# Mutating a minibinder against a DUF1349 domain-containing protein

The starting design was a 91-residue minibinder that laid its third helix across the strands of its target, a DUF1349 domain-containing protein from Phycisphaera sp. A short strand near the binder's C-terminus paired with a target strand through backbone hydrogen bonds.

Target sequence: MNRTVILKHTLPDGSWHYDWLIQINQDDAMPLLTFRTGHRRPDELGNFQAERISDHRAFYLDYEGPISEGRGEVIRVAAGEVVSAAISRSAFAVVLAFDDRKLEFAGAPIGEGRWSVTVAKG

Starting design: MSKKEEFKKKLKELKKRLKEAAENGRIDEVIEILEEMIKLVEKYLKALEESGSSPENEEEIRDLRNYAAFLRAFLRIFKSGDEVYLKLEDD

This is the structural model for those sequences.
């Protein structure tokens, strides 16, 4: 089963943001589809915008703690499973399960690395 | 049966057909079923919008609009001609 996590990245100055990681291939060598969602947790109802960032390695599915070179630390605030996914370079439609709650996400780029994401109950 | 119950029943049937078509690689059927699902959702959404507002209706309308967007993204991905990673599971 493919996995998803939400990480809270806290910088040394105390500011923070969430990173949303979605595994699209069970090969651990393959990168994770990754978005930065600012102060918005993606596992809550309500539409949001996100920044597509460099895909993260699968290592971050299980890692909590300091990030090298003094870049702060990450804490996993949610973990779930990818129930269904259709993903291309220009859009995604994914169903993610966090505990017993399923959420349906549609993402599309709106320019300059930003994506619009809609959320529906499953 | 209420309009809501009829909608849910028809949608559940289409979801079952969608999964079967996708598991068997019948992409043309996947596209047809998604189009059917979108029509069903939009028809029910229009009926709700025309029936007047309440807090419960407004929440359902918002959720249905987002679900229609999800289905349209799904459809767009299959129609794009791009390489597609696809995984479907039972609901």

Along the helix, the binder's E59, D63 and N66 met the target's C-terminal stretch, while F70, F74 and I77 covered an alanine-rich surface. The binder's Y85 and K87 paired with target I87 and A85. All structures and binding effects here are computational predictions, and none was measured.

## F to Y at position 7, K to Y at position 87

The binder's F7 had no lasting contact with the target, and K87 only paired its backbone with target A85. The two mutations together were predicted to be helpful, making this the best design so far. Y87 kept the pairing, rested against target N2 and V82, and hydrogen-bonded to the N2 backbone. Y7 stayed off the interface, so the added ring at 87 is the likelier cause, though neither was tested alone.

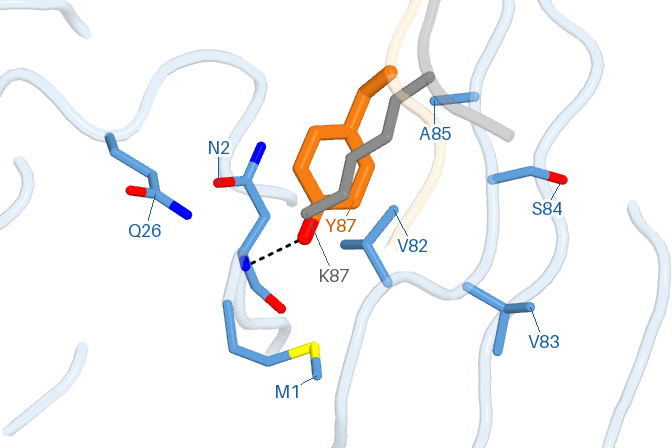
K to Y at position 87 near target N2, V82 and A85, with the old side chain in gray, the new one in orange and the target's residues in blue. In every panel, a dashed line is a polar contact in that particular model; some don't hold up in repeat predictions, and the text doesn't count them.

## D to W at position 63, E to Q at position 83

The binder's D63 lay against target A120 and K121 and hydrogen-bonded to the backbone of K121 and G122. Its E83 only grazed target I87 and S88. This variant was predicted to be very harmful. W63 touched target L45 and K121 but lost the hydrogen bonds, while Q83 changed little. Removing a carboxylate suited to that backbone probably did the damage.

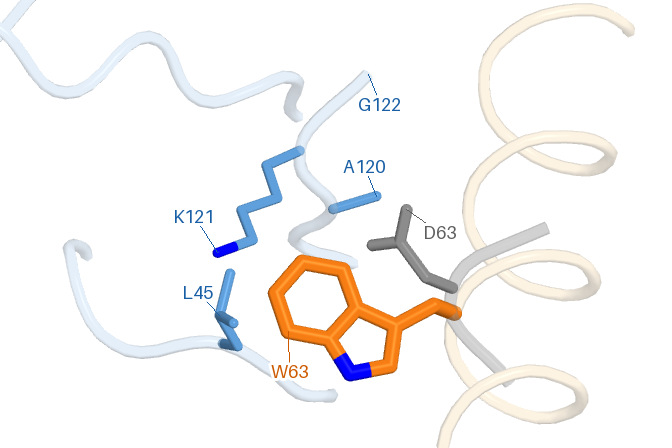
D to W at position 63, with target L45, A120, K121 and G122.

## L to D at position 86, Y to W at position 87

On the binder's strand, L86 covered target A86, and Y87 engaged N2, V82 and A85. The prediction for this pair was harmful. Both new residues merely skimmed the target, and the backbone pairing at 87 disappeared. Aspartate is a poor strand former and tryptophan is bulky, so either could have loosened the strand.

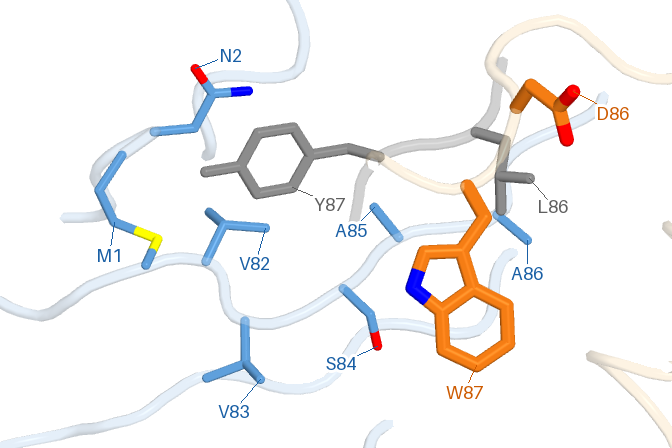
Y to W at position 87 and L to D at position 86, with target N2, V82, A85 and A86.

## Y to K at positions 85 and 87

The binder's Y85 leaned on target I24 and hydrogen-bonded to its backbone, much as Y87 did at target N2. Two lysines proved very harmful in the prediction. Strand pairing survived, but the hydrogen bonds to I24 and N2 vanished, along with the V82 contact. Backbone pairing apparently was not the strand's only contribution.

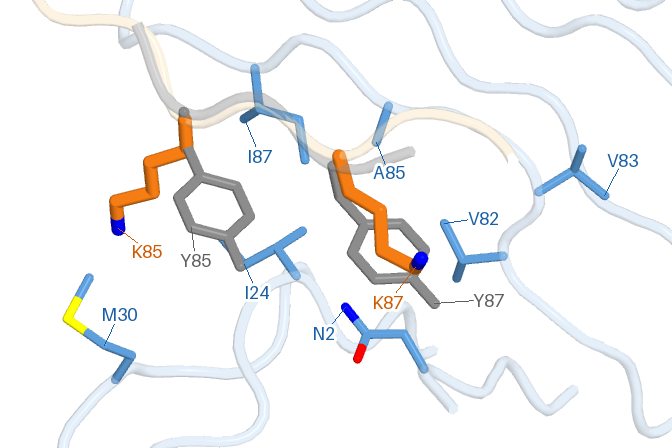
Y to K at positions 85 and 87, with target N2, I24, V82, A85 and I87.

## E to R at position 59, L to Y at position 86

The binder's E59 formed a salt bridge with target K121, and L86 sat over target A86. Changing both was predicted to be harmful. Y86 still reached A86, but R59 found no stable partner, and the binder's D63 lost its backbone hydrogen bonds. A positive charge near the target's lysine may have unsettled this end of the helix.

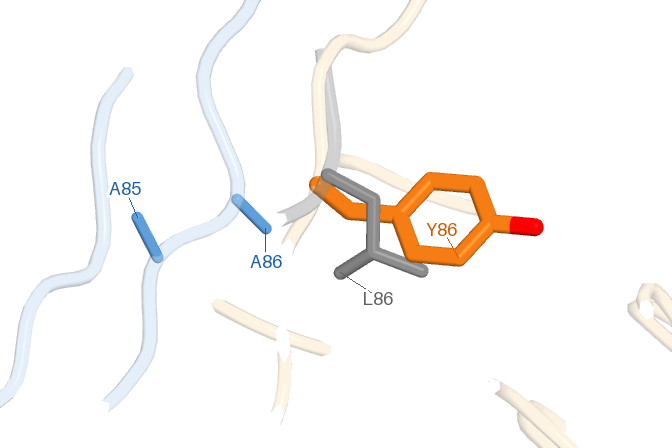
L to Y at position 86, with target A85 and A86.

## I to M at position 77, E to K at position 89

The binder's I77 contacted target A86, A91 and F92. Its E89 paired with target V83 and sat near the like-charged E81. The variant was predicted to be harmless but no improvement, and it was not kept. M77 spread onto target I87, S88 and A93, and K89 formed a salt bridge with E81. Losing the hydrogen bond from binder D63 to target G122 may have offset these gains.

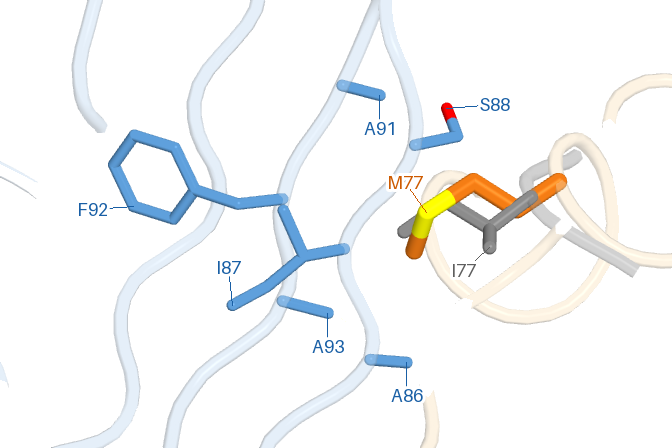
I to M at position 77, with target A86, I87, S88, A91, F92 and A93.

## F to L at position 70, L to E at position 86

The binder's F70 stretched over target A93, V94, V95, E104 and F105, while L86 touched A86. This combination was predicted to be very harmful. The binder could no longer be placed reliably on the target, leaving no contacts to interpret. Glutamate may suit the nonpolar A86 poorly, but either mutation could be responsible.

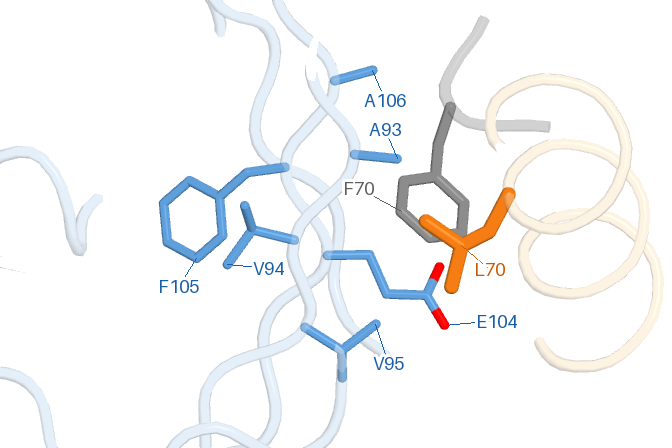
F to L at position 70, with target A93, V95, E104 and F105.

## D to S at position 63, A to N at position 73

The binder's D63 held the backbone of target K121 and G122, and A73 brushed F92, A93 and A106. The predicted effect was very harmful. N73 reached target A106, but S63 made no persistent contact, and the binder's N66 lost its hydrogen bonds to target N47 and V119. This suggests that the helix's polar anchor had loosened.

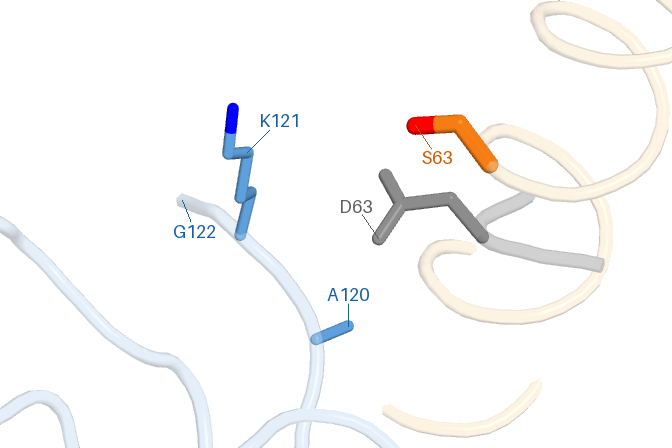
D to S at position 63, with target A120, K121 and G122.

## D to E at position 63

This mutation lengthened the binder's D63, with its hydrogen bonds to target K121 and G122, by one methylene. Even that was predicted to be harmful. E63 only grazed K121 and made neither bond. Since the charge was unchanged, the site seems to depend on exactly where the carboxylate sits.

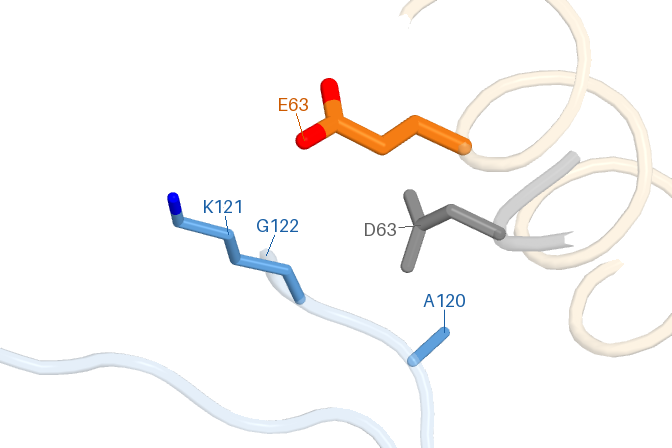
D to E at position 63, with target A120, K121 and G122.

## F to L at position 70, Y to D at position 87

The binder's F70 covered the surface around target A93 and F105, and Y87 lay against N2 and V82. Together, the replacements were predicted to be very harmful, and again no dependable binding position emerged. Leucine at 70 was common to both such cases, but each also put an acid in the binder's strand, so the cause remained open.

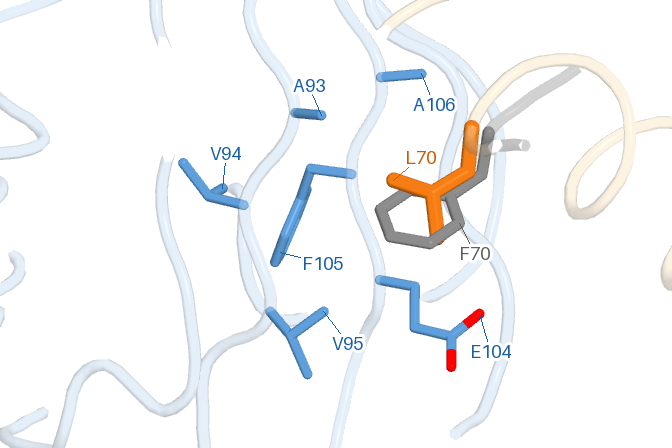
F to L at position 70, with target A93, V94, V95, E104 and F105.

## E to R at position 59, Y to N at position 87

This variant replaced the binder's salt bridge partner for target K121 and its ring beside target N2 and V82. It came out as very harmful in the prediction. N87 retained only backbone pairing, R59 did not engage, and the binder's D63 again lost contacts. The interface probably suffered in both places.

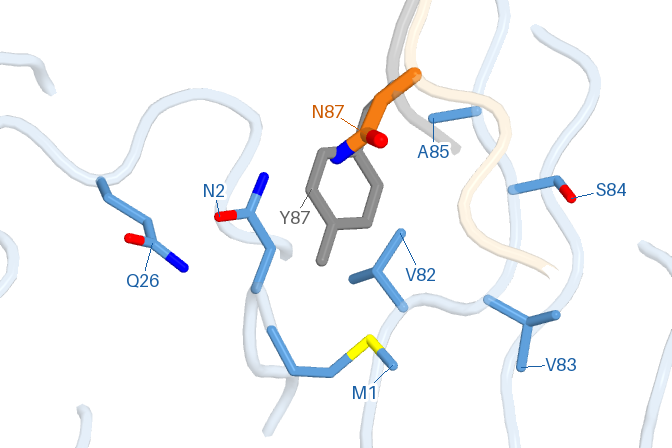
Y to N at position 87, with target N2, V82 and A85.

## F to M at position 74, F to Y at position 78

The binder's F74 rested on target A86 and A93, and F78 was at the fringe of A86. The pair was predicted to be harmless, with no gain, and was left behind. M74 only brushed A93 and Y78 stayed peripheral, while the binder's I77 picked up target I87 and S88. A ring at 74 appeared dispensable.

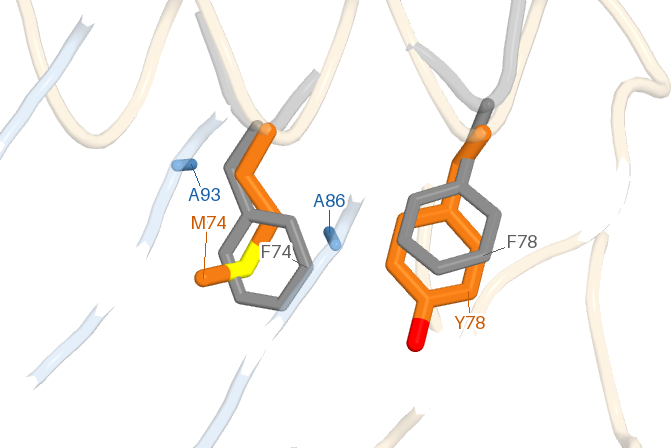
F to M at position 74 and F to Y at position 78, with target A86 and A93.

## F to V at position 70

Here the binder's F70, spanning target A93, V94, V95, E104 and F105, was changed alone. Valine was predicted to be very helpful, and the variant became the best design so far. V70 gave up A93 through V95, kept E104 and F105, and added A106. The binder's N66 also gained contact with target T118, and F78 with A86.

A compact side chain may have let the helix seat better against the sheet. Leucine is also smaller than phenylalanine, so the earlier results could reflect either its longer shape or the accompanying mutations.

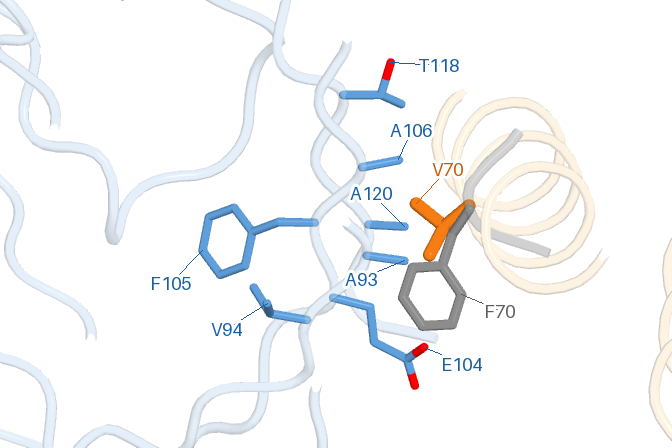
F to V at position 70, with target A93, E104, F105, A106 and T118.

## A to F at position 73

The binder's A73 made only light contact with target A93 and A106. Phenylalanine there was predicted to be very harmful. The ring did reach target A106, G107 and A108, so added contact was no guarantee of improvement. Its bulk may have hindered the helix's fit, though the contacts do not show this directly.

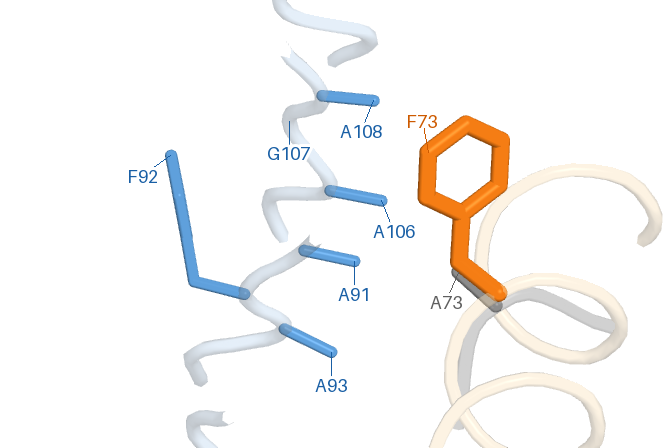
A to F at position 73, with target A106, G107 and A108.

## E to N at position 89

The binder's E89 paired with target V83 while holding its negative charge near E81. Removing that charge was predicted to be harmless, without benefit, so glutamate stayed. N89 preserved the V83 contacts. As lysine had also hinted, charge seemed to matter little at this probably exposed spot.

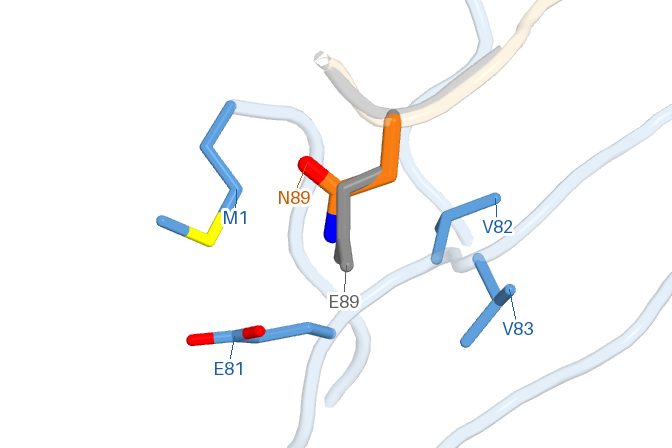
E to N at position 89, with target E81 and V83.

## D to S at position 63

In the best design so far, the binder's D63 touched target A120 and K121 and hydrogen-bonded to the K121 backbone. Serine, this time alone, was predicted to be very harmful. S63 just skimmed A120, and the binder's Y67 lost target G122. Serine is presumably too short to make aspartate's bond, and it lacks the charge that complements K121.

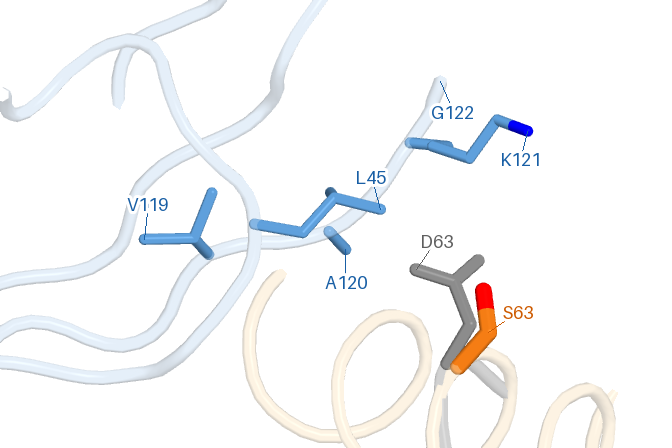
D to S at position 63, with target A120, K121 and G122.

## A to T at position 73, F to L at position 74

The binder's A73 sat loosely near target A93 and A106, and F74 covered A86 and A93. Predicted to be helpful, this pair was carried into the best design so far. T73 settled against target A106, L74 kept A93, and the binder's V70 gained target T118. Modest growth at 73 beside a trim at 74 may have evened out the fit, but their separate effects are unknown.

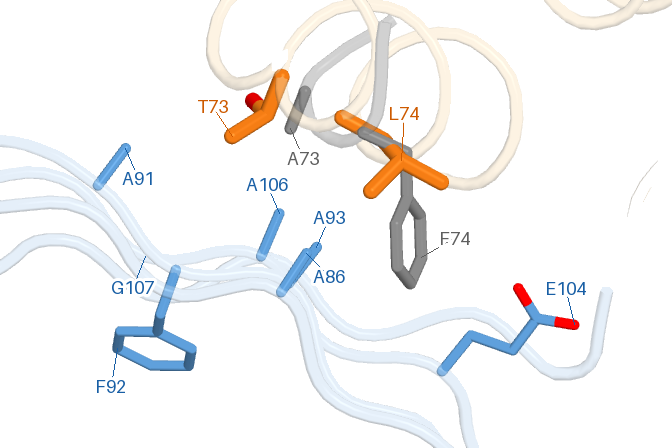
F to L at position 74 and A to T at position 73, with target A86, A93 and A106.

## F to L at position 78

The binder's F78 now rested against target A86. Leucine was predicted to be harmless but no better, and was not adopted. L78 had no lasting target contact, suggesting that this edge of the interface contributed little.

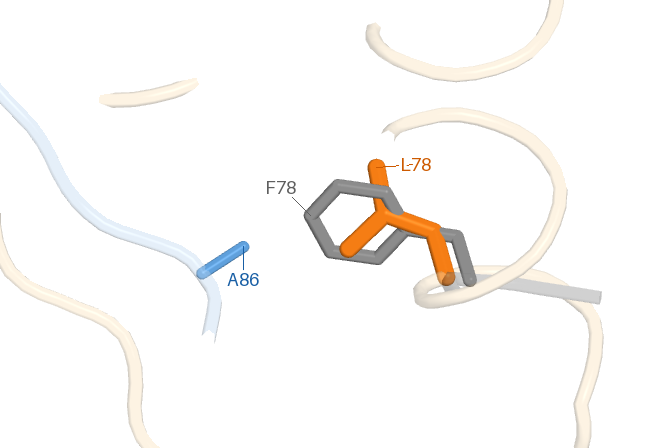
F to L at position 78, with target A86.

## The resulting design

The best design overall carried F to Y at position 7, F to V at 70, A to T at 73, F to L at 74 and K to Y at 87. It was predicted to bind far better than the starting design, with a confidently modelled interface.

Final design: MSKKEEYKKKLKELKKRLKEAAENGRIDEVIEILEEMIKLVEKYLKALEESGSSPENEEEIRDLRNYAAVLRTLLRIFKSGDEVYLYLEDD

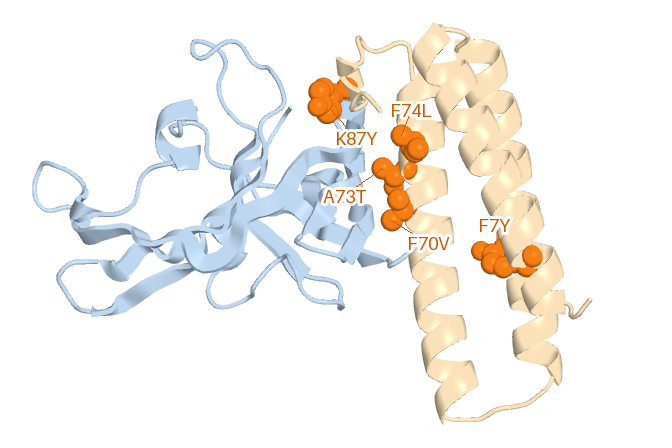
The whole final complex, with the target in pale blue, the binder in pale orange and side chains that differ from the start as orange spheres.

## What this target wants from a binder

The predictions favor a polar anchor at the target's C-terminus. Aspartate at binder position 63 hydrogen-bonded to the target's K121 backbone, and both serine and glutamate fell short. The binder's N66, never mutated, added bonds to target N47 and V119. Arginine at 59 appeared only in harmful pairs.

Across the target's sheet, they favor compact side chains on the helix: valine at 70, threonine at 73 together with leucine at 74, and a nonpolar residue such as isoleucine at 77. Phenylalanine is best avoided at 70 and 73, and leucine at 70 remains suspect.

On the binder's strand, they favor intact backbone pairing, with tyrosines at 85 and 87 reaching target I24 and N2, and leucine at 86 over target A86. Every variant that introduced a charge at these positions fared worse, though always with a second mutation. Binder positions 78 and 89 looked tolerant, offering little predicted gain or loss.